Side-chain changes in a minibinder against UPF0250 protein A9R00_04370

The surface this binder covers on UPF0250 protein A9R00_04370, from Oceanospirillales, spans several strands, the side of a helix and neighbouring loops. It mixes methionines, prolines and aromatic residues with charged side chains. The binder, a helical protein of 91 residues, meets it mainly with its first two helices and the loop between them.

Target sequence: MPIKSTLPKGALSGNKTPKDAPKIEFPCANYPVKVVGQCIAGYDTIVIEVMRRYDPSLDISKVHAKDSAKGTFRSITLYINATGKDQLEKLHAELTSLDCVKMVM

Starting binder: VIIYAIFILAAFLFQIEEDIEKANPNFDPDTDPAMPFMMSALKFLDKEGKSLSIKKLKKKFIKLLKKAIKRNKGKYSKIFQNFIKMAELLN

This is the structural model for those sequences.
Amino acid sequence: MPIKSTLPKGALSGNKTPKDAPKIEFPCANYPVKVVGQCIAGYDTIVIEVMRRYDPSLDISKVHAKDSAKGTFRSITLYINATGKDQLEKLHAELTSLDCVKMVM
Amino acid sequence: VIIYAIFILAAFLFQIEEDIEKANPNFDPDTDPAMPFMMSALKFLDKEGKSLSIKKLKKKFIKLLKKAIKRNKGKYSKIFQNFIKMAELLN
């Protein structure tokens, strides 16, 4: 969860207040991307192919996939090497443009 | 820059969802009352976020979290309140 390591600890930190806004520091190894969409054949492949375009080093052995209890939705979580805000913006836009994708986190 | 703030808030939503799953082992995104909030928040970030100042962006995000507390009748309120506090630190 590399993005968590760069976020403020919030109220749990108690005695520490950052002077600056929370930040994402690039490069961010193991940046989590969760993609929720239709539980259809080939869903994982569709998502992975988009993800690889933006991170050729993508490690699919770390894929975590979960179906909703009713089988309506499938979520897949992958971890990418996030190199910059432009990369993430393009990745999110391309993922959300897919008909089978409902939500990207 | 506003793009960083939007991705930080998206990271908050990722963590909110993870915390909800830990708090509710029977979590089901098809039926859980938190999902309307999750979908509204992501739609807000995608459609409106870039057109707002950081001050207005965080104010509206916090408003969504407060609505989620009320709509869910207190379910997950500690999780939502934690992220209200974290969002207030965004500037």
């Amino acid at each position: 969860m590399p993005i968590k390591s760069t976020l403020p600890k919030g109220a749990l930190s108690g005695n520490k207040t950052p002077k600056d806004a929370p930040k994402i520091e690039f490069p961010c190894a193991n940046y989590p991307v969760k993609v929720v969409g239709q539980c259809i054949a080939g869903y994982d492949t569709i998502v992975i192919e988009v993800m690889r375009r933006y991170d050729p080093s993508l490690d699919i052995s770390k894929v975590h996939a979960k179906d909703s209890a009713k089988g309506t939705f499938r979520s897949i979580t992958l971890y990418i090497n996030a190199t910059g805000k432009d990369q993430l913006e393009k990745l999110h836009a391309e993922l959300t443009s897919l008909d089978c994708v409902k939500m990207v986190m | 820059v506003i793009i960083y703030a939007i991705f930080i808030l998206a990271a908050f939503l990722f963590q909110i969802e993870e915390d909800i799953e830990k708090a509710n082992p029977n979590f089901d995104p098809d039926t859980d009352p938190a999902m309307p909030f999750m979908m509204s928040a992501l739609k807000f970030l995608d459609k409106e976020g870039k057109s707002l100042s950081i001050k207005k962006l965080k104010k509206k995000f916090i408003k969504l979290l407060k609505k989620a507390i009320k709509r869910n009748k207190g379910k997950y309120s500690k999780i939502f309140q934690n992220f209200i506090k974290m969002a207030e630190l965004l500037n």

All structures and shifts in binding here come from computation, not experiment. Each candidate is built on the current lead, initially the starting binder, and compared with it.

The first candidate combines L42T in binder helix 2 with K85D in binder helix 4, and is predicted to bind worse. Binder L42 lies against target M103 and M105, while binder K85 has no steady partner. The variant cannot be placed reliably on the target, and the two effects cannot be separated here. Neither change is kept.

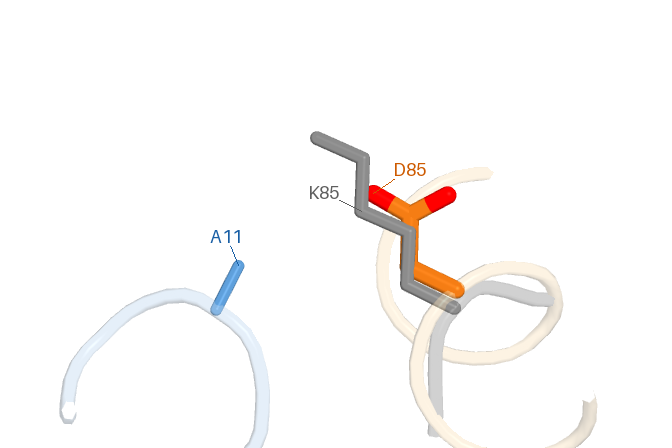
Binder K85D near target A11, overlaid on the earlier pose, with the old side chain gray, the new one orange and target residues blue. Dashes in these pictures mark polar contacts in a single prediction; the text counts only contacts that most of the models share.

With V1D, at the binder's N-terminus, the modelled interface improves. The valine makes no lasting contact, whereas aspartate forms a salt bridge with target K85, and binder M35 also reaches target M103. The new charge pair is the likely benefit, and this candidate becomes the current lead.

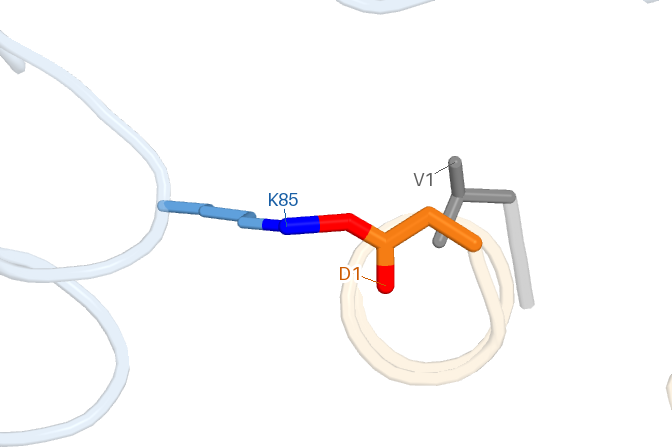
Binder V1D beside target K85.

A11L, in helix 1, is predicted to bind better and is carried forward. Alanine has no steady contact, but leucine reaches target I3, I24, Y31 and P32. Filling this hydrophobic patch appears to outweigh losses elsewhere, including the salt bridge from binder E18 to target K34.

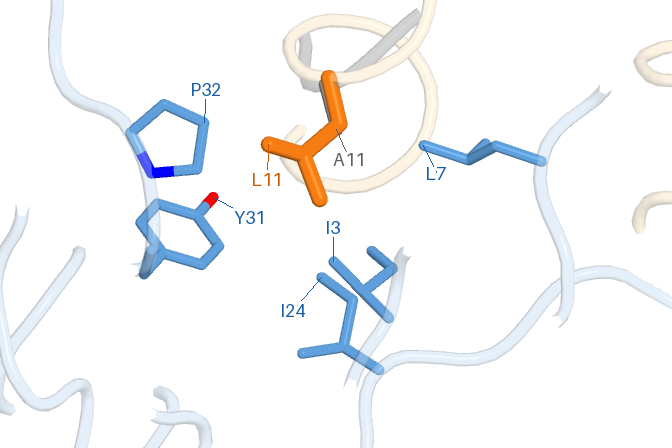
Binder A11L among target I3, L7, I24, Y31 and P32.

Further along helix 1, D19Q makes the modelled interface deteriorate. Neither side chain engages the target consistently, so direct contacts do not explain this. Elsewhere, hydrogen bonds disappear between binder D30 and the target K70 backbone, and between binder D46 and target H92.

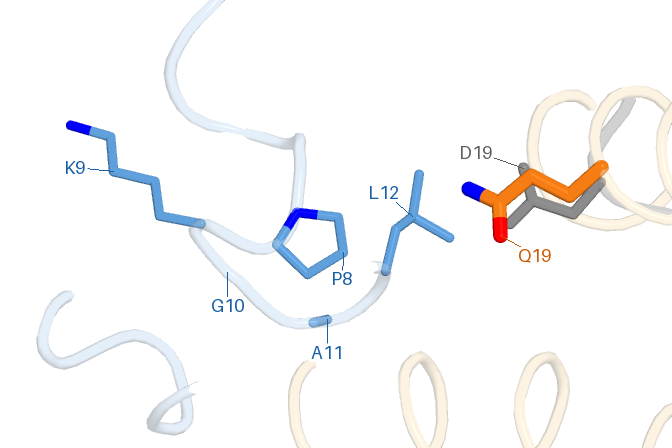
Binder D19Q with target P8, K9, G10, A11 and L12.

The I3D candidate is predicted to bind far worse. Binder I3, early in helix 1, rests against target K85 and E89, and the aspartate variant has no dependable pose. Aspartate probably gives up packing against those side chains while bringing a negative charge close to target E89.

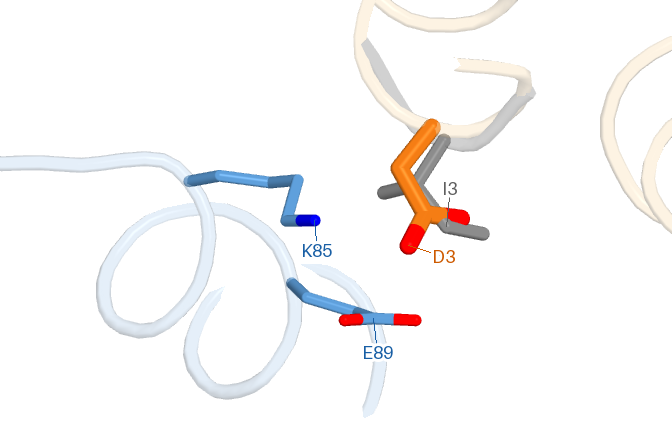
Binder I3D overlaid on the earlier pose, beside target K85 and E89.

With L11P, the modelled interface deteriorates sharply. Where leucine sits against target I3, I24, Y31 and P32, the proline variant yields no trustworthy placement. Proline has less reach and no backbone amide hydrogen, so it may both vacate the patch and distort helix 1.

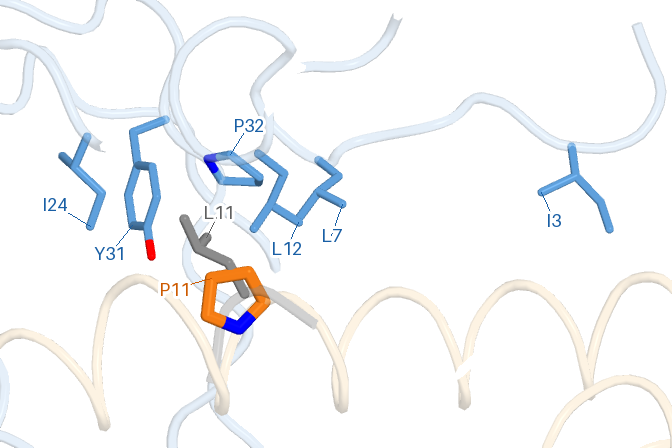
Binder L11P with target I3, L7, L12, I24, Y31 and P32.

L11W, at the same position, is predicted to bind much worse. Tryptophan still touches target Y31 and P32, but exchanges target I3 and I24 for L7 and L12. The ring seems too bulky for the space leucine fills, suggesting that shape matters here as well as hydrophobicity.

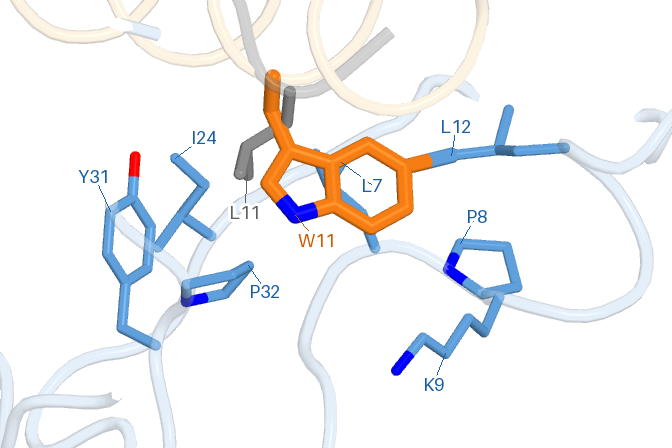
Binder L11W with target residues including L7, L12, I24, Y31 and P32.

Pairing D1S with F7A gives a candidate predicted to bind far worse. Serine removes the charge that pairs with target K85, and alanine removes the helix 1 ring lying against target L88, E89 and H92. No reliable pose emerges, and either loss could be responsible.

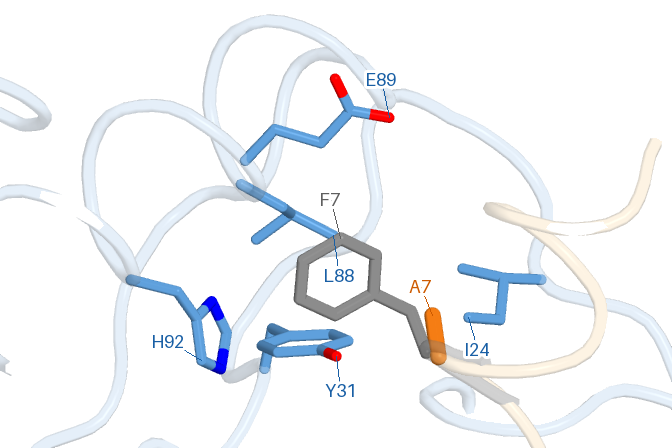
Binder F7A with target I24, Y31, L88, E89 and H92.

Under L42Y, the modelled interface deteriorates. Tyrosine keeps leucine's partners, target M103 and M105, but the binder shifts. Despite some new contacts, binder Y4 leaves target K23, binder F14 leaves target K34, and binder E21 loses its salt bridge to target K66. The larger side chain may fit only by displacing the binder.

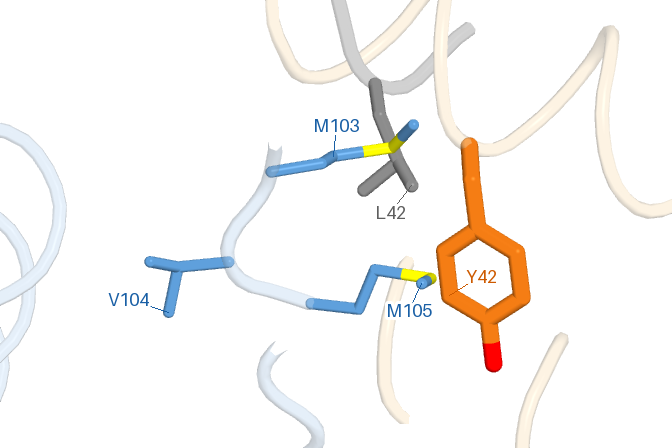
Binder L42Y beside target M103, V104 and M105.

K50V, in helix 2, is predicted to bind much worse. The lysine forms a salt bridge with target E89, which a short, uncharged valine cannot replace. That suggests an important charge pair, although the variant's placement is too uncertain to show new contacts.

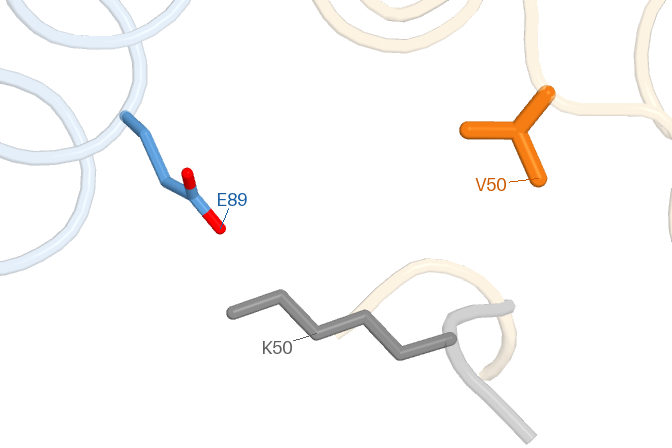
Binder K50V overlaid on the earlier pose, near target E89.

When D19Q and K85D are made together in the binder, the modelled interface deteriorates severely. Neither original residue has a steady target partner, and the variant finds no convincing pose. D19Q alone costs less on the same lead, so K85D appears to add harm, for reasons the contacts do not reveal.

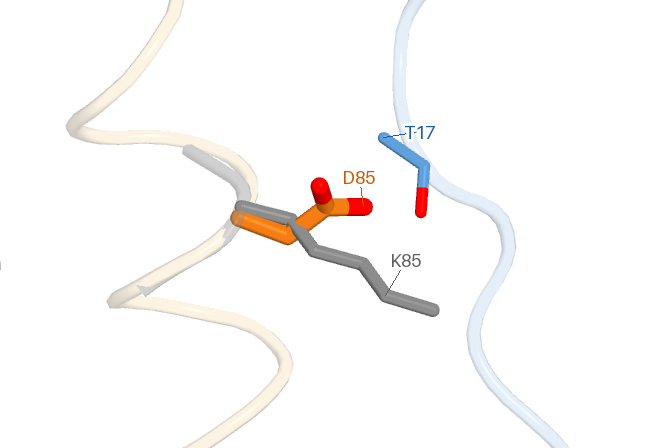
Binder K85D overlaid on the earlier pose, near target T17.

The candidate carrying I3D and E17D is predicted to bind far worse. It replaces the isoleucine against target K85 and E89, shortens the helix 1 glutamate that pairs with target K34, and cannot be positioned with confidence. I3D alone already causes a large drop, so this says little about E17D.

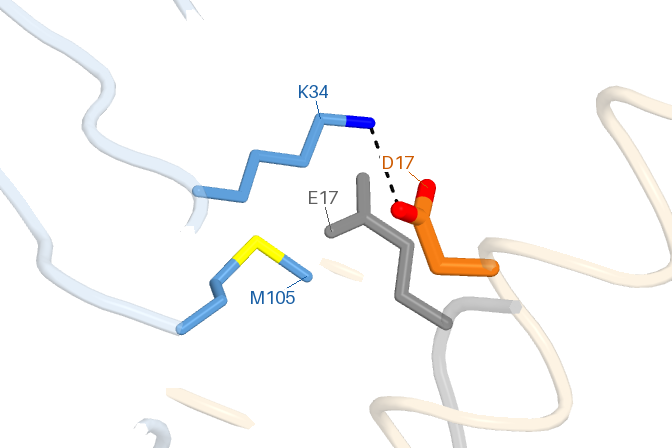
Binder E17D beside target K34 and M105.

I8Y, in helix 1, makes the modelled interface deteriorate greatly. Tyrosine retains isoleucine's contacts with target P22, K23 and I24, adds target L12, and hydrogen bonds to the target K23 backbone. However, binder Y4 loses its hydrogen bond to the target I24 backbone, and binder D1 and F12 lose packing against target K85 and P22 respectively. The ring may win its contacts at its neighbours' expense.

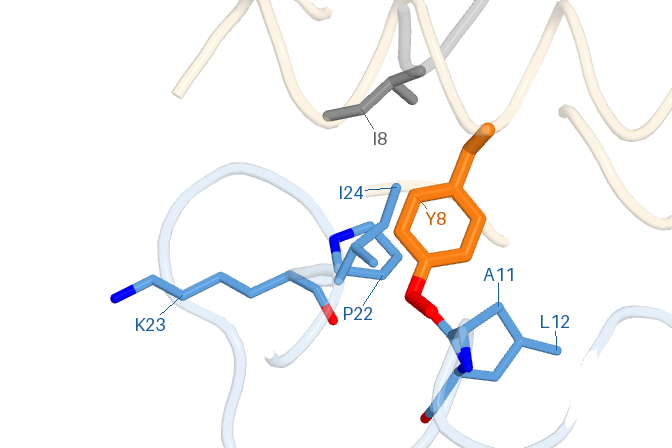
Binder I8Y with target A11, L12, P22, K23 and I24.

E17L is predicted to bind about as well as the current lead. The salt bridge to target K34 gives way to nonpolar contact with target K34 and M105. This looks like an even trade, implying that the position need not be acidic. The change is not kept.

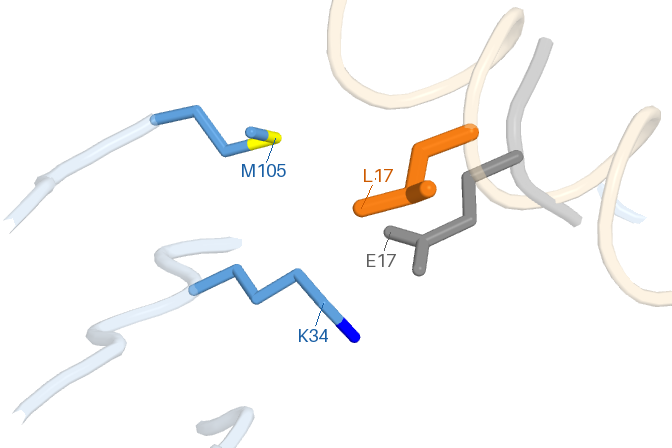
Binder E17L beside target K34 and M105.

With L42T alone, the modelled interface improves. The smaller threonine holds target M103 but releases M105, which binder L13 and E17 now touch, and binder E18 regains its salt bridge to target K34. Less bulk here may let helix 1 settle against the strands, consistent with the tyrosine result. This also casts suspicion on K85D in the first candidate, though that has a different background. L42T joins V1D and A11L in the current lead.

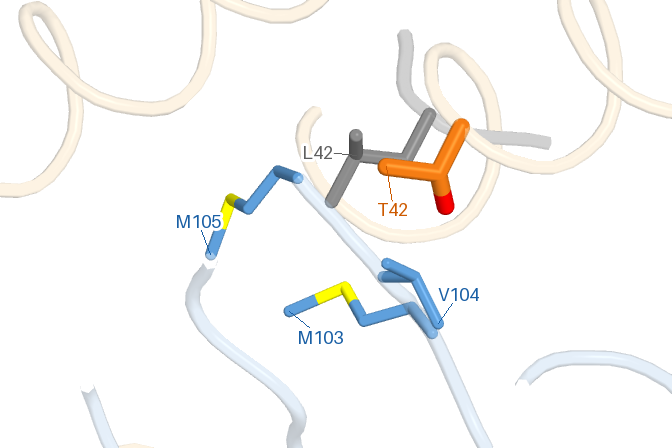
Binder L42T beside target M103, V104 and M105.

The I8N candidate is predicted to bind worse. In the current lead, the isoleucine touches target P22 and I24. Asparagine touches target K23 and I24 and hydrogen bonds to the I24 backbone, while binder Y4 loses its own bond to that backbone. As with I8Y, a new polar contact seems a poor exchange for the existing arrangement.

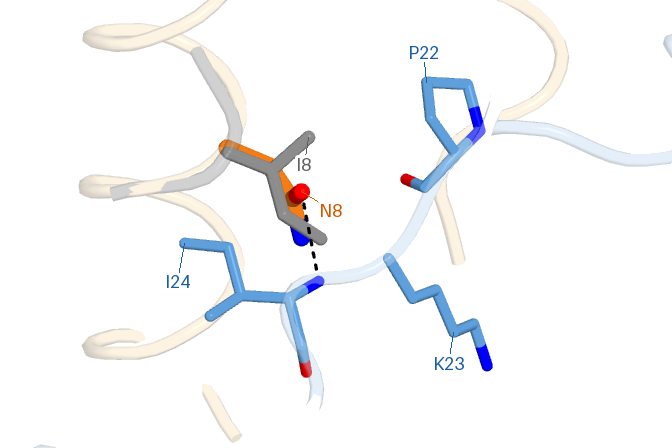
Binder I8N with target P22, K23 and I24.

Combining A10K and E17W in helix 1 gives a candidate predicted to bind better. Alanine only grazes target M105, whereas lysine lies against target H92 and hydrogen bonds to it and to the target V104 backbone. Tryptophan trades the glutamate's salt bridge for broad packing across target K34, V36, M103 and M105. These gains apparently outweigh losses that include the links from binder E21 to target K34 and binder D46 to target H92. Both changes are kept, and neither can be credited alone.

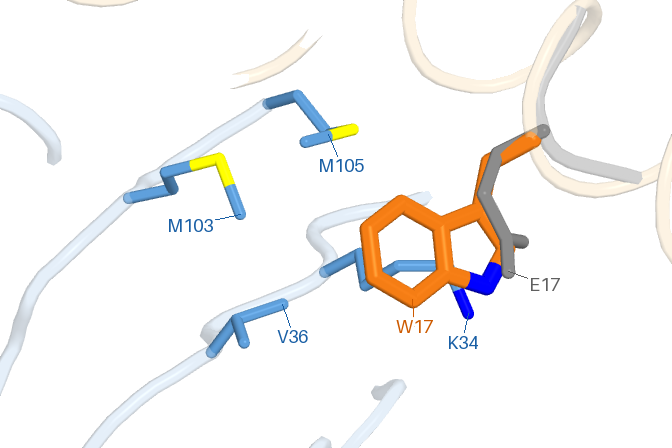
Binder E17W with target K34, V36, M103 and M105.

The best design overall carries V1D, A10K, A11L, E17W and L42T. It is predicted to bind far better than the start, with a confidently modelled interface.

Final binder: DIIYAIFILKLFLFQIWEDIEKANPNFDPDTDPAMPFMMSATKFLDKEGKSLSIKKLKKKFIKLLKKAIKRNKGKYSKIFQNFIKMAELLN

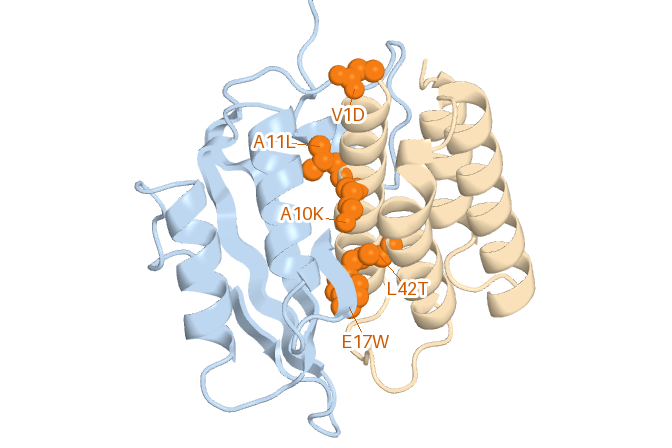
The whole final complex, with the target pale blue, the binder pale orange and side chains that differ from the start as orange spheres.

For this target, the predictions favor a largely hydrophobic face on binder helix 1, with each side chain sized to its site. That means isoleucine at position 3 against target K85 and E89, isoleucine at 8 against target P22 to I24, and leucine at 11 against target I24, Y31 and P32. Binder Y4, F7 and F14 supply aromatic packing, and binder D28 to D30 hold the target loop around S68, though none of these is varied alone. Position 17 accepts a nonpolar side chain over target K34 and M105, with tryptophan favored in company with lysine at 10. At 42, beside target M103, small threonine does best.

Around that core, the predictions favor complementary charges, with binder D1 facing target K85 and binder K50 facing target E89. On the binder they disfavor aspartate at 3, proline or tryptophan at 11, tyrosine at 42, and side chains at 8 that gain a hydrogen bond while binder Y4 loses its own. Binder D19 and K85 appear best left alone, even without steady target contacts.